# Fitting a nanobody to a bacterial DUF503 protein

This site on a bacterial DUF503 domain-containing protein poses a problem of mixed chemistry. Greasy strand residues lie beside charged and polar ones, and a binder has to accommodate both.

The target: MTAVGLLTVDLQIPGSRSLKSKRKVVKSIVARLRQRFNVAVAEVDYLDKWQRCLIGVSAVSNDARHVDSQLRKALDSIEGMGLAVILDFEIEIL

The starting nanobody: QVQLQESGGGLVQPGGSLRLSCAASGSDISFMTVGWYRQPPGKQREWVATINKRGRTAYADSVKGRFAISRDNAKNTVYLQMNDLKPEDTAVYYCNAWEGADRSWGQGTQVTVSS

The predicted pose of the binder on its target:
Amino acid sequence: MTAVGLLTVDLQIPGSRSLKSKRKVVKSIVARLRQRFNVAVAEVDYLDKWQRCLIGVSAVSNDARHVDSQLRKALDSIEGMGLAVILDFEIEIL
Amino acid sequence: QVQLQESGGGLVQPGGSLRLSCAASGSDISFMTVGWYRQPPGKQREWVATINKRGRTAYADSVKGRFAISRDNAKNTVYLQMNDLKPEDTAVYYCNAWEGADRSWGQGTQVTVSS
């Protein structure tokens, strides 16, 4: 059975004073997640904000527990990068 | 696991103030990030404010300058000071605490702002 999950993470990027500086941080976060996990990743909201972004992360597998585990690890990885402050998140297994 | 109980809600006139409390038990809140959320009548729950374990705060645009989140780790409690309340602030307010992906919700407290 195909399992799909979505993690959304609302982030503050402290000290960013321009869209350019925010996008550099967002690109780094996105690239690191893609490198470490078999996931799709994108910035999905607050594209015009200097210090805010919403990141979407999705995973697919034949096992819902594996999808959930991957998304929880992705969230931990975002926290561990130290590049942004997590304001909120949600994990949904579809 | 942490258990959360909100208090301090009530009925208030526009322009008034309330202070909400989120009292935690069962775990030490000092290791956790805490957020306040609200669910207006007939609408989806929305994020209001966050305070992380180091004390950094952030606010939704709709409440910046009017609301202040704070933590008192010695009392295992987080507060939301709400000033200059508006009818649009009417909602059930929830606190939520997390460490990693493990999060717990309180039961909510009703805030009603009515002329």

Numbering runs sequentially along each chain, with no antibody scheme. All structures and binding outcomes here are computed, and none is measured. Each round mutates the template, the best design so far.

1. Does methionine in place of Arg56 make a poorer binder? No, it is predicted to be better, and becomes the template. Both side chains rest against the target's Pro14 and Val85 from CDR2, and this nonpolar patch probably prefers an uncharged neighbour.

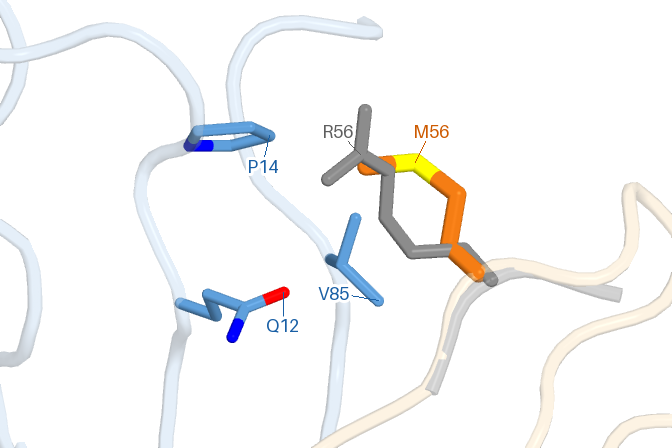
Methionine (orange) replaces Arg56 (gray) near the target's Gln12, Pro14 and Val85 (blue). Only one of the repeated predictions is pictured each time, with dashes for its possible hydrogen bonds; some don't hold up in repeat predictions, and the text doesn't count them.

2. Can we use isoleucine in place of Lys53 without losing binding? Yes, predicted binding holds steady, and the template stands. Neither residue makes lasting contact from this CDR2 position, though elsewhere the binder's Asp61 gains a salt bridge to the target's Lys49.

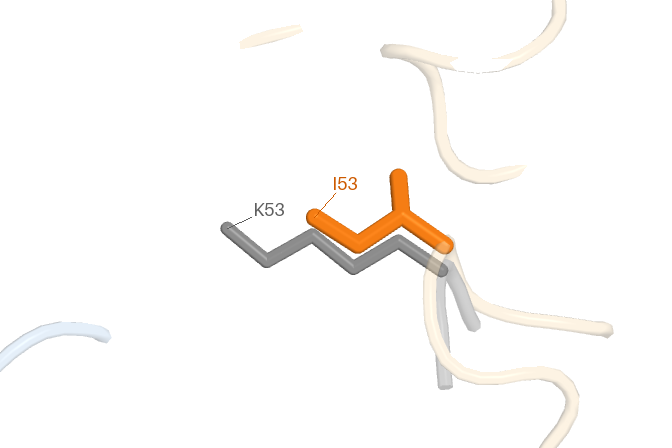
Isoleucine replaces Lys53, with no target residue close enough to draw.

3. Does binding go down with lysine in place of Arg103? Yes, the prediction drops. In CDR3, lysine keeps the salt bridge to the target's Asp88, the backbone hydrogen bond to Phe89 and contact with that residue. The binder's Tyr37 and Thr50 rearrange their contacts, but no clear cause emerges.

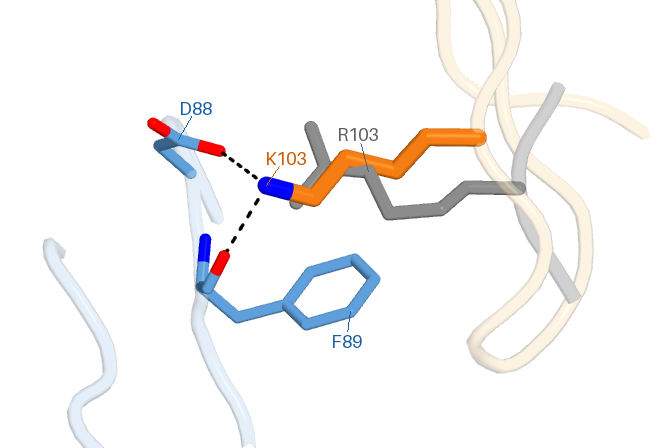
Lysine replaces Arg103 beside the target's Asp88 and Phe89.

4. Does isoleucine in place of Met56 make a poorer binder? No, the two are predicted to be equivalent, and methionine stays. Isoleucine loses the target's Pro14 but keeps Val85, so a nonpolar contact there may be enough.

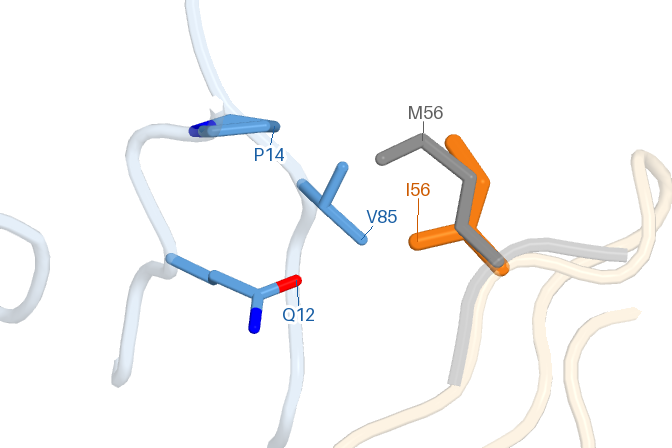
Isoleucine replaces Met56 near the target's Gln12, Pro14 and Val85.

5. Can we put tyrosine in place of Ala58, Gly100 and Asp102 without losing binding? No, predicted binding falls. The pose shifts, and position 58 moves from the target's Leu87 to Val85. Tyr100 reaches the target's Asp76 and Arg72, while Tyr102 touches Arg72 without the old salt bridge. No single mutation can be blamed.

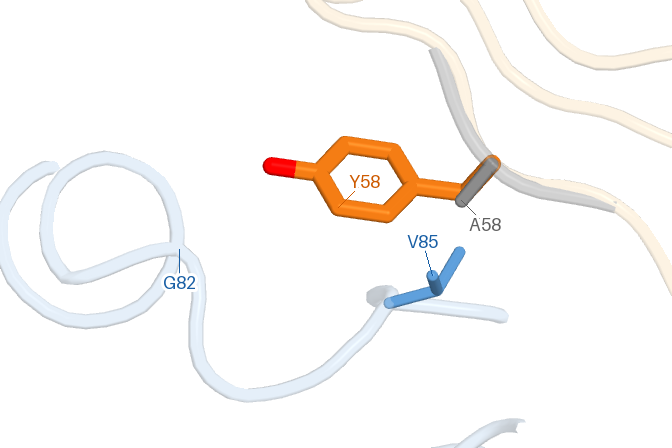
Tyrosine replaces Ala58 near the target's Gly82 and Val85, with the old binder laid onto the new pose.

6. Does binding go down with lysine in place of Asp102? Yes, it is predicted to weaken. The CDR3 salt bridge to the target's Arg72 disappears, and lysine only grazes that residue. Losing an opposite charge is the likely cost.

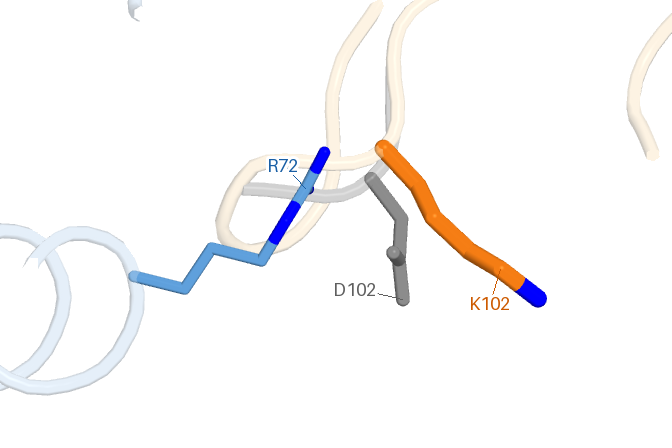
Lysine replaces Asp102 near the target's Arg72.

7. Does glutamine in place of Gly100 make a poorer binder? Yes, by prediction. Glycine only skims the target from CDR3, and glutamine merely brushes its Arg72 and Asp76. The binder's Thr50, Ala58 and Trp98 all lose the target's Leu87, suggesting that the added side chain disturbs the fit.

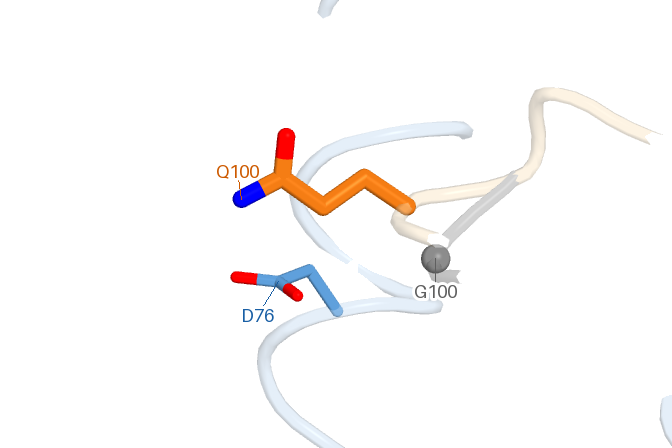
Glutamine replaces Gly100 near the target's Asp76.

8. Can we combine histidine in place of Arg54, leucine in place of Thr57 and phenylalanine in place of Trp98 without losing binding? Yes, predicted binding improves, giving a new template. Arg54 had no steady partner, whereas His54 hydrogen-bonds to the backbone of the target's Glu79 and meets Gly82. Leu57 stays peripheral, and Phe98 keeps the target's Ile86 and Phe89 while giving up Leu87 and Asp88. The binder's Lys53 now reaches Glu79 too. Credit belongs to the set.

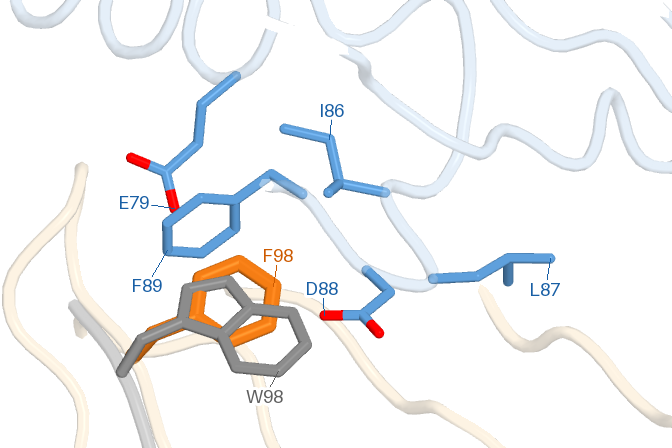
Phenylalanine replaces Trp98 near the target's Glu79, Ile86, Leu87, Asp88 and Phe89.

9. On this template, does binding go down with isoleucine in place of Lys53? No, the prediction rises, and the mutation is kept. Both residues lie against the target's Glu79, and the binder's His54 adds contact with the target's Gly80. Isoleucine may suit the glutamate's carbon stem, which this position did not steadily reach in round 2.

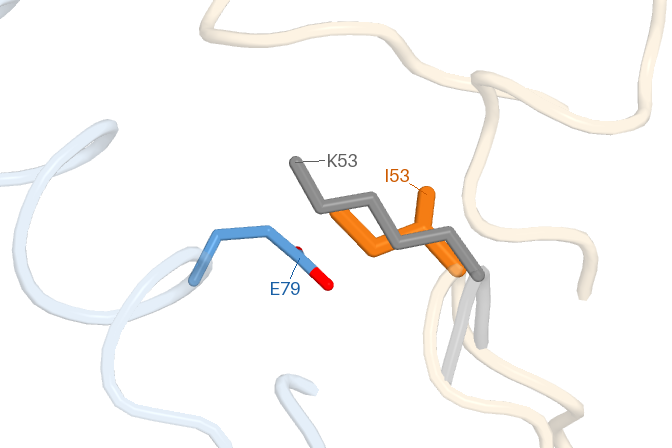
Isoleucine replaces Lys53 beside the target's Glu79.

10. Do alanine in place of Leu57, serine in place of Ala58 and isoleucine in place of Ala101 make a poorer binder? Yes, far poorer by prediction. In the template, Ala58 meets the target's Gln12 and Val85, and Ala101 sits against its Arg72 and Phe89. Crowding at 101 is plausible, but the variant cannot be placed reliably, so the cause stays open.

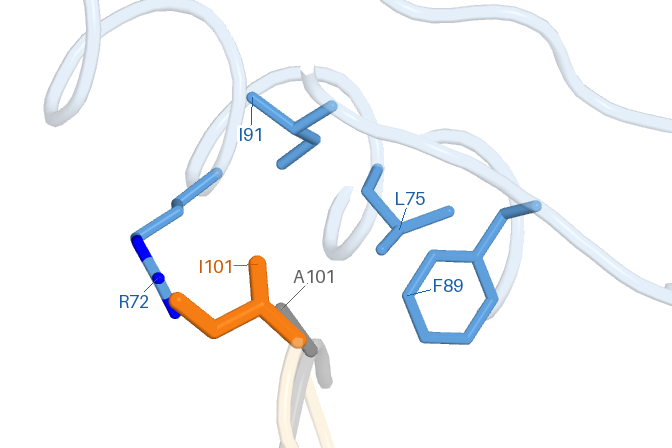
Isoleucine replaces Ala101 near the target's Arg72, Leu75, Phe89 and Ile91, with the variant laid onto the earlier pose.

11. Can we use aspartate in place of Ala101 without losing binding? No, predicted binding falls sharply. An acid might seem a match for the target's Arg72, but the binder adopts a different pose, with Asp101 hydrogen-bonding to the target's Tyr46. The original niche may take only something small and nonpolar.

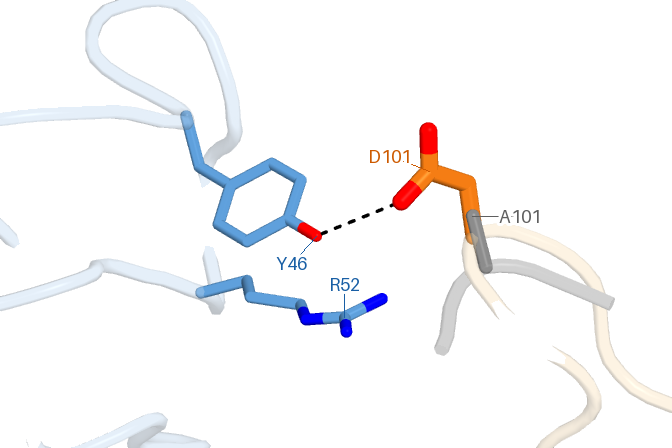
Aspartate replaces Ala101 near the target's Tyr46 and Arg52, with the old binder laid onto the new pose.

12. Does binding go down with asparagine in place of Thr33? No, the prediction stays level, and threonine remains. From CDR1, asparagine keeps the hydrogen bond to the target's Glu79 and adds one to the backbone of Ile86. Extra bonds need not pay, perhaps because they replace bonds to water.

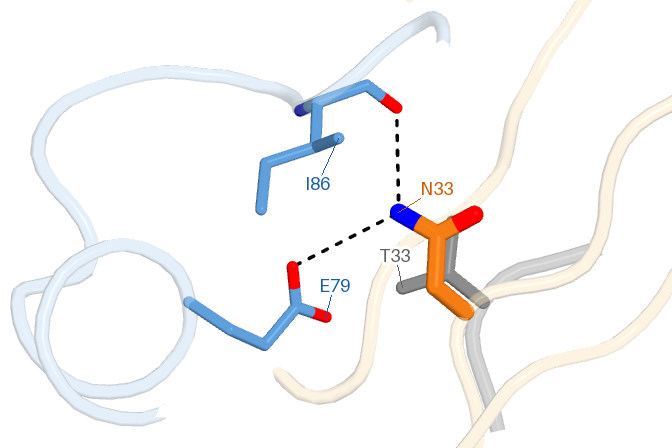
Asparagine replaces Thr33 near the target's Glu79 and Ile86.

13. Does tyrosine in place of Phe98 make a poorer binder? Yes, it is predicted to be weaker. The CDR3 ring still meets the target's Ile86 and Phe89, and the hydroxyl adds a hydrogen bond to Glu79. That bond may not repay the cost of burying a polar group.

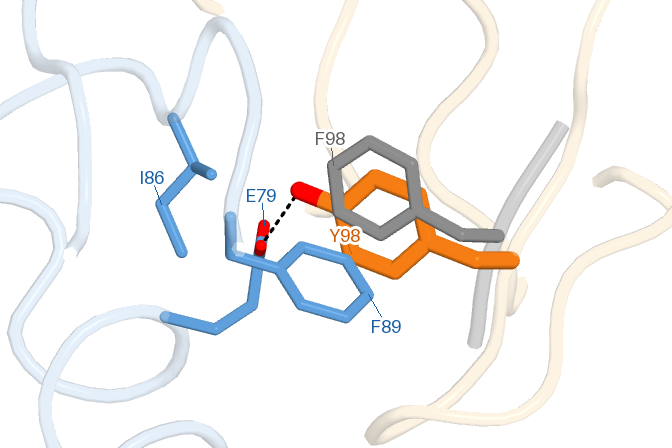
Tyrosine replaces Phe98 near the target's Glu79, Ile86 and Phe89.

14. Can we combine valine in place of Ile29, glutamine in place of Glu99 and lysine in place of Arg103 without losing binding? Yes, predicted binding holds, and the template is unchanged. Positions 29 and 99 have no lasting partners, while lysine preserves the contacts with the target's Asp88 and Phe89. With a different template and companion mutations, the contrast with round 3 remains unexplained.

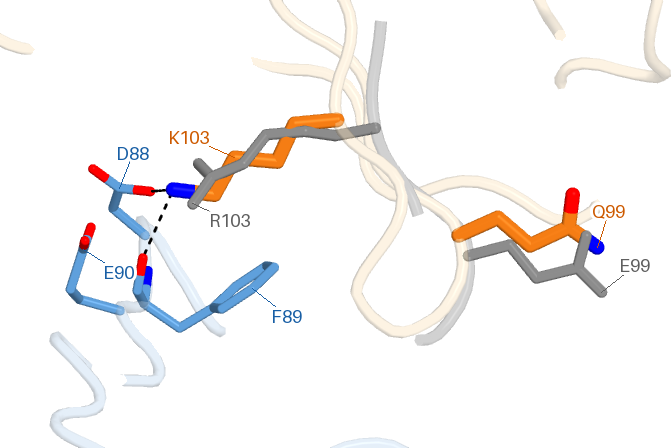
Lysine replaces Arg103 and glutamine replaces Glu99 near the target's Asp88, Phe89 and Glu90.

15. Does binding go down with asparagine in place of Ile53? Yes, the prediction declines. Asparagine hardly reaches the target's Glu79, and the binder's Thr33 loses its hydrogen bond to that residue, although the Gly100 backbone gains one. This supports a preference for nonpolar bulk at 53.

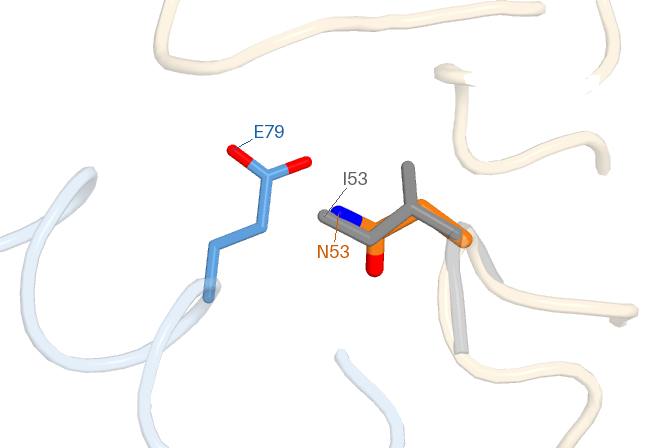
Asparagine replaces Ile53 near the target's Glu79.

16. Do threonine in place of Asn52, tryptophan in place of Tyr59 and glutamine in place of Gly100 make a poorer binder? Yes, much poorer by prediction. Thr52 and Gln100 come closer to the target's Val85 and Asp76, respectively, and Trp59 keeps the backbone hydrogen bond to its Gln12. The binder's Lys64 loses its bond to the target's Gln51. Round 7 makes Gln100 a suspect, though not a proven cause.

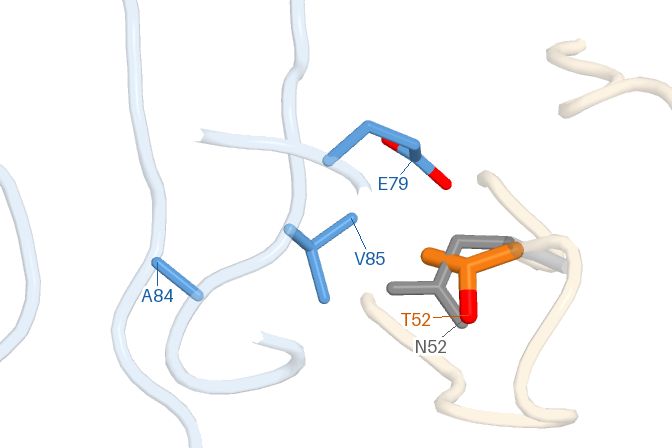
Threonine replaces Asn52 near the target's Glu79, Ala84 and Val85.

17. Can we use glutamate in place of Ala101 without losing binding? No, predicted binding drops steeply. The position leaves the target's Arg72 and Phe89 and only skims Tyr46 and Arg52. As with aspartate, size or charge probably keeps it out of alanine's niche.

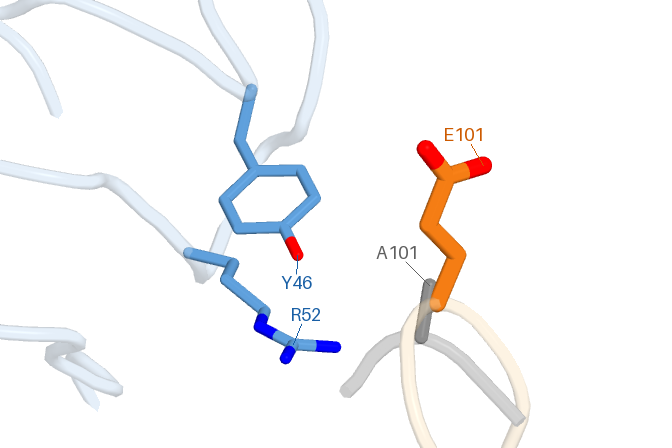
Glutamate replaces Ala101 near the target's Tyr46 and Arg52, with the old binder laid onto the new pose.

18. Does binding go down with glutamine in place of Asn52? Yes, the predicted loss is large. Asparagine makes only glancing contact, while glutamine hydrogen-bonds to the backbone of the target's Ala84 and rests on Val85. But the binder's His54 loses the target's Glu79, Gly80 and Gly82, suggesting that the longer side chain displaces CDR2.

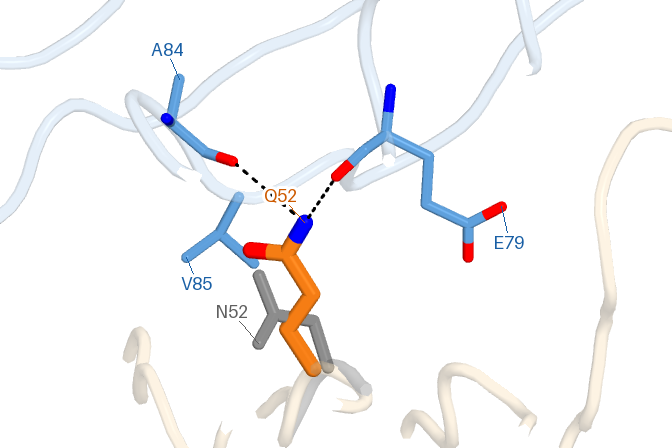
Glutamine replaces Asn52 near the target's Glu79, Ala84 and Val85.

The best design comes from round 9 and carries Ile53, His54, Met56, Leu57 and Phe98. It is predicted to bind far better than the start, with a confidently modelled interface.

Its sequence: QVQLQESGGGLVQPGGSLRLSCAASGSDISFMTVGWYRQPPGKQREWVATINIHGMLAYADSVKGRFAISRDNAKNTVYLQMNDLKPEDTAVYYCNAFEGADRSWGQGTQVTVSS

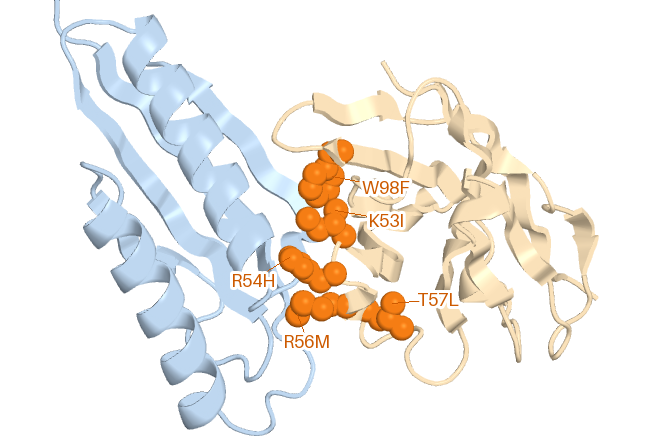
The final complex shows the target in pale blue, the binder in pale orange and the changed side chains as orange spheres.

The predictions favor nonpolar side chains at three binder positions: methionine or isoleucine at 56 against the target's Val85, isoleucine at 53 against its Glu79, and phenylalanine rather than tyrosine at 98 against its Ile86 and Phe89. The framework's Trp47 covers the target's Leu87.

Polar anchors complete the modelled interface. Threonine or asparagine at 33 bonds to the target's Glu79, and His54, never tested alone, bonds to that residue's backbone. A positive charge at 103 pairs with the target's Asp88, with arginine the safer choice.

The predictions also favor leaving Asn52, Gly100 and Ala101 alone. They count against acids at 101, glutamine at 52 or 100, asparagine at 53 and lysine at 102. On this target, an added hydrogen bond does not by itself predict tighter binding.